The chemical problem at this site on an SMI1/KNR4 family protein is that charged side chains sit among aromatic and aliphatic ones, many of them on loops. A binder has to cover the greasy surface while giving partners to the polar groups it takes out of water.

Target sequence: MQGCCGPLRHPVPHVRSEESVKEWPTGLQDELLRVGWSPERRVDTSEWRSIFEPHGLEMFPAAEDFLSRFGGLSFEKRPNGVDSYCFQFELDPRLCAGEEDLFLDWGKTMGKAWFPLGEYDNSRFFLAIDEDAVIYTAVNWIARFGRGVEGLAAIVFGVLPEPLEIDAVED

The starting design is a helical minibinder of 71 residues: MNLRKEMMKALEEKGFDGYPRIVGTIARGVDNVKTEEEALKVFDKVLEEFDVEDEELREILRETLKEVLRQ

The structures and binding outcomes here are all computational predictions, not experimental measurements. Each round starts from the best design so far, the baseline. Residues belong to the binder unless marked as the target's.

## Round 1: D17W

D17W makes the design far less likely to bind, by the model. In the loop before helix 2, D17 forms a salt bridge and a backbone hydrogen bond with target R124, and also hydrogen bonds to target W141. The variant has no reliable placement, perhaps because the loop cannot accommodate an indole here.

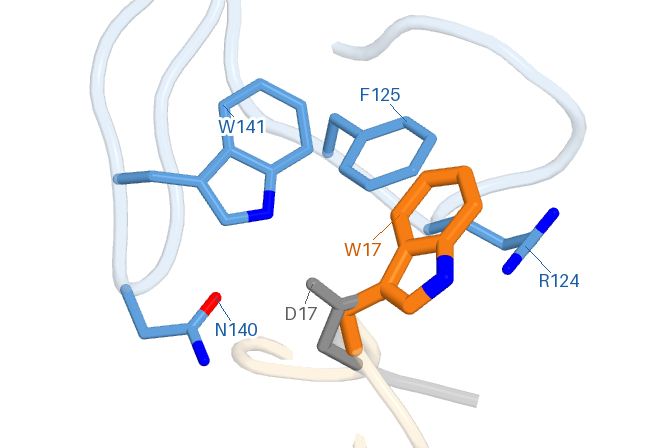
D17W, with the old side chain gray, the new one orange, and target R124, F125, N140 and W141 blue. These views use one predicted model apiece and draw its polar contacts as dashes; only those that persist from model to model count as bonds in the text.

## Round 2: D17G

With D17G, the model finds binding far more likely, and this becomes the baseline. Glycine gives up the aspartate's polar contacts and only grazes target R124 and F125. Helix 1, however, gains packing, with R4 against target L102 and M8 against target V139, while E12 switches its hydrogen bond from target N140 to W141. A smaller, more flexible loop residue may let that helix settle closer.

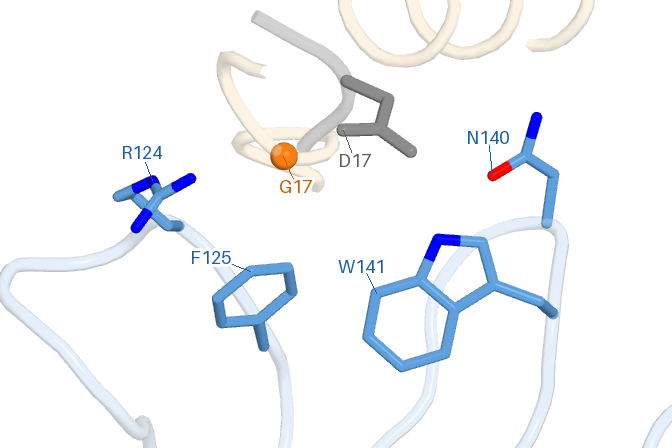
D17G beside target R124, F125, N140 and W141.

## Round 3: M1S, F16E, K45E

Together, M1S, F16E and K45E raise the predicted likelihood of binding, and all carry forward. Positions 1 and 45 make no lasting target contact before or after, and position 16 keeps its backbone hydrogen bond to target R124. The contacts do not explain the gain.

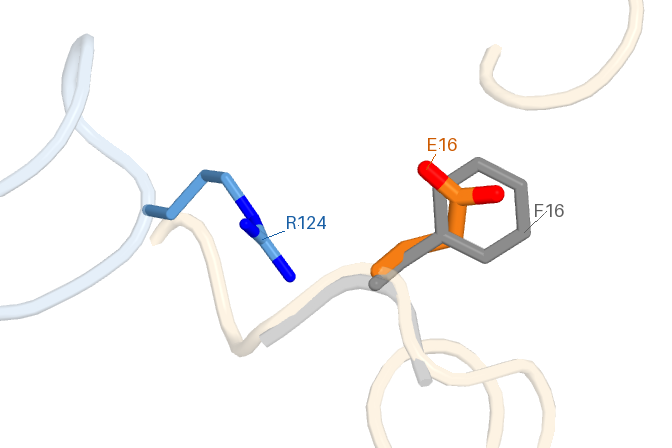
F16E next to target R124.

## Round 4: E16D, Y19L, R28Q

Combining E16D, Y19L and R28Q leaves binding much less likely in the model. In the baseline, Y19 lies against target S123 and R124, while R28 on helix 2 pairs with target E99 and hydrogen bonds to the target G98 backbone. Losing the ring or the charge could matter, but no dependable complex emerges to show which.

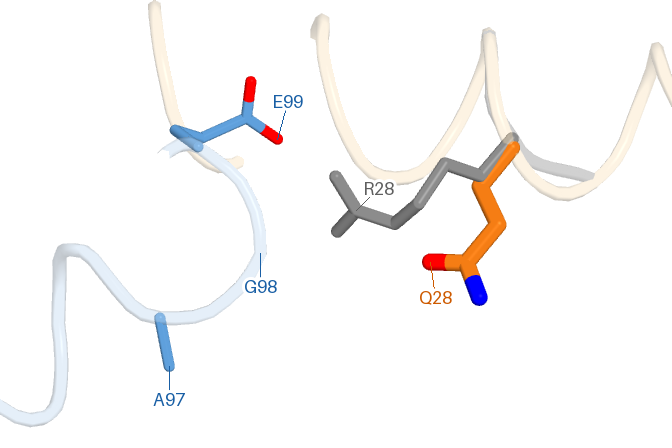
R28Q, overlaid on the earlier pose, near target A97, G98 and E99.

## Round 5: K5R, G18N, Y19L

The K5R, G18N and Y19L variant is predicted to be far less likely to bind, and its docking is uncertain. K5 ordinarily touches target D171, while G18 and Y19 bond backbone to backbone with target R124. Replacing glycine may distort that loop. Y19L is suspect for a second time, though it has not been tested alone.

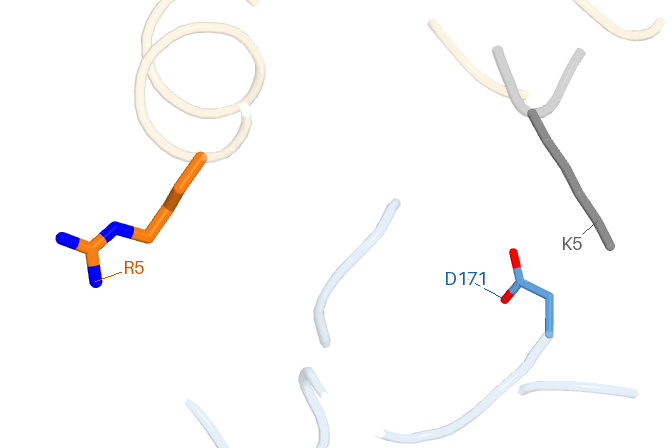
K5R, overlaid on the earlier pose, beside target D171.

## Round 6: M8V, K9T, P20V

M8V, K9T and P20V sharply lower the modeled chance of binding. Beforehand, M8 rests on target V139, K9 brushes target N140, and P20 sits against target F126 and V139. The new contacts are unresolved. All the replacements are beta-branched, which helices tend to dislike, so both packing and helix stability could suffer.

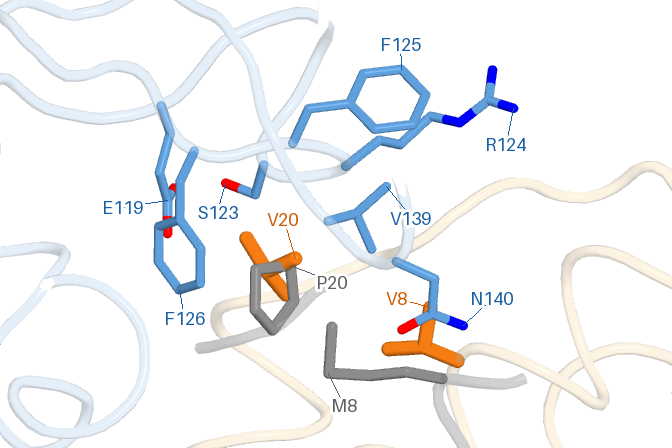
P20V and M8V with target residues including F126, V139 and N140.

## Round 7: P20Y

P20Y alone makes binding far less likely, according to the model. Proline's compact ring in helix 2 fits against target F126 and V139, whereas tyrosine yields no convincing arrangement. The position probably depends on proline's shape or its backbone constraint.

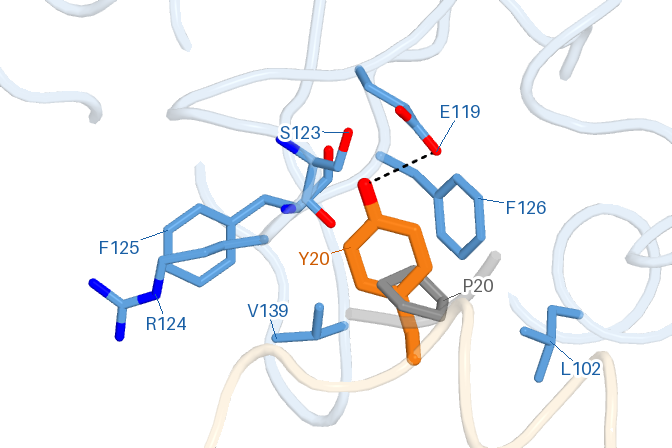
P20Y amid target residues including F125, F126 and V139.

## Round 8: K5E

After K5E, predicted binding is about as likely as before, so the baseline keeps K5. The contact with target D171 disappears, and glutamate finds no steady replacement. Tolerance of a charge reversal suggests that this helix 1 contact contributes little.

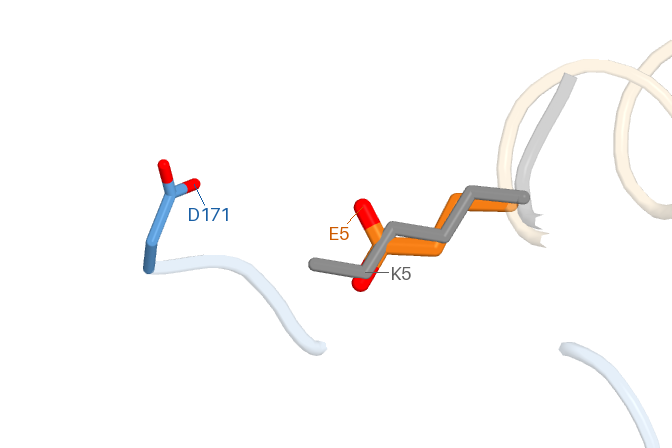
K5E near target D171.

## Round 9: E12A, E16N, R21M

The model rates E12A, E16N and R21M together as much less likely to bind, with no trustworthy placement. Baseline R21 lies against target L95, E119 and F126, forming a salt bridge with that glutamate and a hydrogen bond to target S123. Methionine can mimic its greasy stem but not its charged tip. That is a plausible cause, although alanine also removes the E12 group that bonds to target W141.

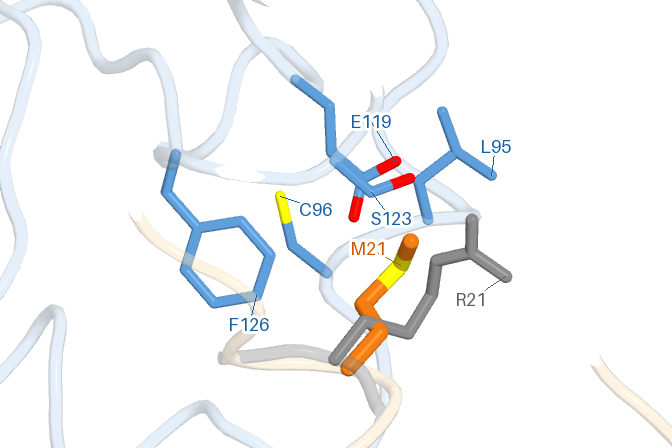
R21M, overlaid on the earlier pose, with target L95, E119, S123 and F126.

## Round 10: R4Y, E12A, E16I

With R4Y, E12A and E16I, binding becomes far less likely by the model. R4 normally forms salt bridges with target E99 and D101 and leans on target L102. Tyrosine cannot supply that charge, but the variant's geometry is uncertain, and the other substitutions may share the blame.

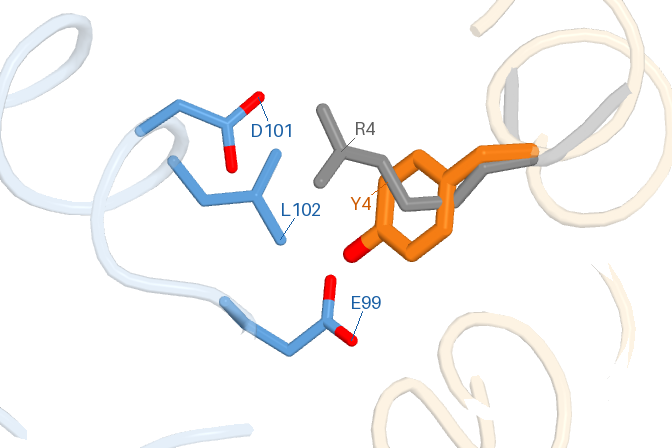
R4Y, overlaid on the earlier pose, near target E99, D101 and L102.

## Round 11: P20F

P20F greatly reduces the predicted likelihood of binding. No reliable complex replaces the one with proline against target F126 and V139. Since phenylalanine fares like tyrosine, the hydroxyl is unlikely to be the main trouble in round 7.

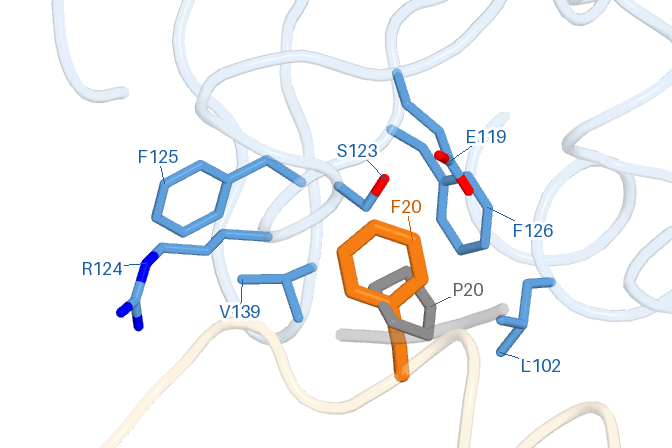
P20F with target residues including L102, F126 and V139.

## Round 12: K9F

K9F leaves the modeled chance of binding essentially unchanged and is not kept. Like lysine, phenylalanine only skims target N140, and K5 loses its contact with target D171. The ring apparently finds little surface to bury.

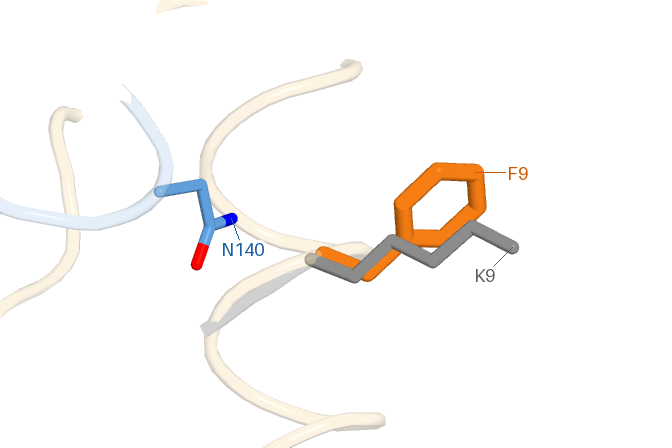
K9F beside target N140.

## Round 13: R4K, P20D, R28K

A design carrying R4K, P20D and R28K is far less likely to bind in the model, which cannot place it reliably. The lysines keep the charge that pairs with target E99 and D101, but lack arginine's hydrogen-bonding geometry. Aspartate puts a charge where proline meets hydrophobic target F126 and V139. Either kind of change could be costly.

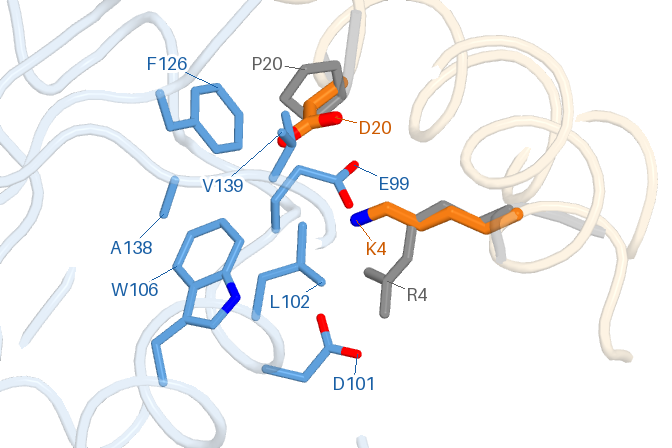
P20D and R4K, overlaid on the earlier pose, with target E99, D101, F126 and V139.

## Round 14: E16Q

E16Q makes binding neither more nor less likely by the model, and E16 stays. Glutamine keeps the hydrogen bond to target R124, as phenylalanine and glutamate do. That bond comes from the backbone, which probably explains the tolerance.

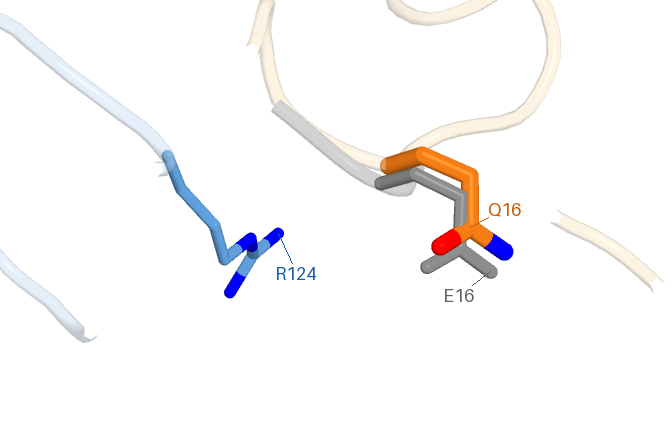
E16Q next to target R124.

## Round 15: E12V

With E12V, the predicted chance of binding holds roughly level, so the baseline stands. Valine trades the hydrogen bond and packing at target W141 for contact with target N140, while P20 picks up target F125. The new packing may offset the loss.

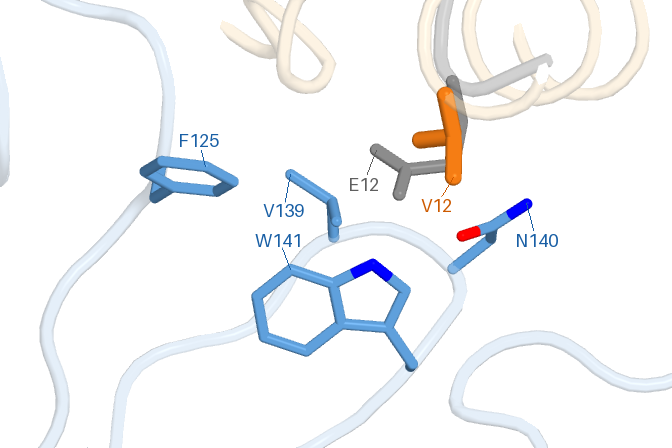
E12V among target F125, V139, N140 and W141.

## Round 16: G24K

G24K makes modeled binding much less likely, leaving no well-defined complex. G24 on helix 2 just reaches target E99, so a lysine might seem a natural salt-bridge partner. The helix may simply pass too close to the target for a long side chain.

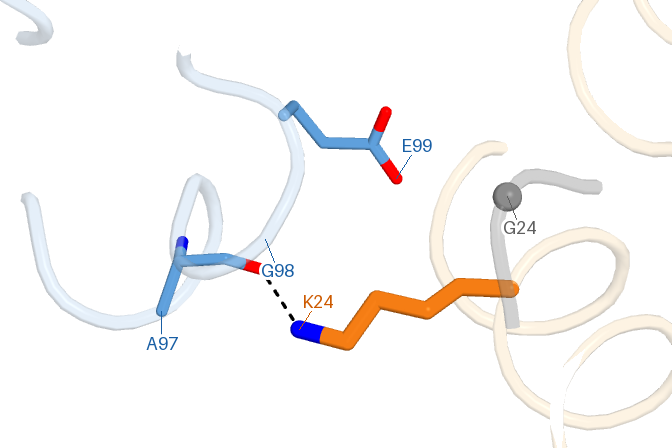
G24K near target A97, G98 and E99.

## Round 17: G18H, R21K, G24S

For G18H, R21K and G24S, the model again finds binding far less likely, and the new contacts cannot be trusted. Side chains now occupy the glycine positions beside target R124 and E99, and lysine may not span target E119 and S123 as arginine does. These effects cannot be separated.

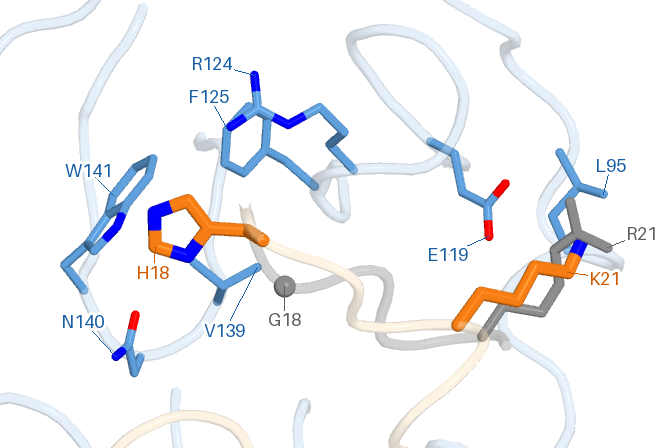
R21K and G18H with target residues including L95, E119 and R124.

## What the predictions favor

The best design comes from round 3 and carries M1S, F16E, D17G and K45E. By the model, it is far more likely to bind than the start.

Final sequence: SNLRKEMMKALEEKGEGGYPRIVGTIARGVDNVKTEEEALKVFDEVLEEFDVEDEELREILRETLKEVLRQ

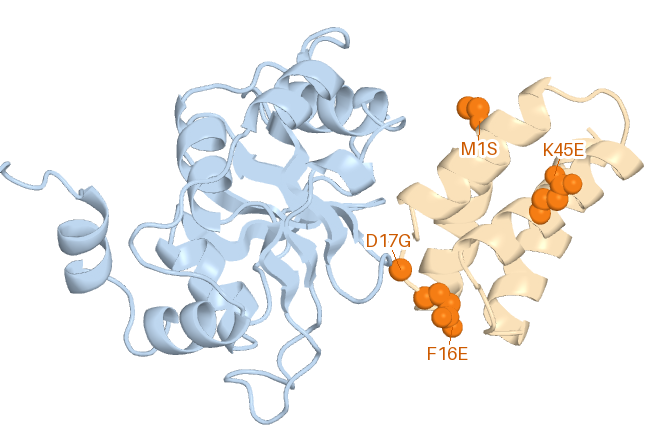
The final complex, with the target pale blue, the binder pale orange, and side chains that differ from the start as orange spheres.

The predictions favor arginines facing the target's acids: R4 at target E99 and D101, R21 at target E119, and R28 at target E99. These are only ever changed alongside other residues, so their individual importance is inferred. Nonpolar packing comes from M8 on target V139 and a compact P20 on target F126 and V139.

The binder's loop holds target R124 through the backbone of G15, E16, G18 and Y19, with the tyrosine adding packing. Glycine at 17 is the clearest predicted gain, even at the price of a salt bridge. Positions 5, 9, 12 and 16 each tolerate the single substitution tried on the improved design. The predictions argue against bulk at 17, aromatic rings at 20 and lysine at 24, however inviting the neighboring target chemistry looks.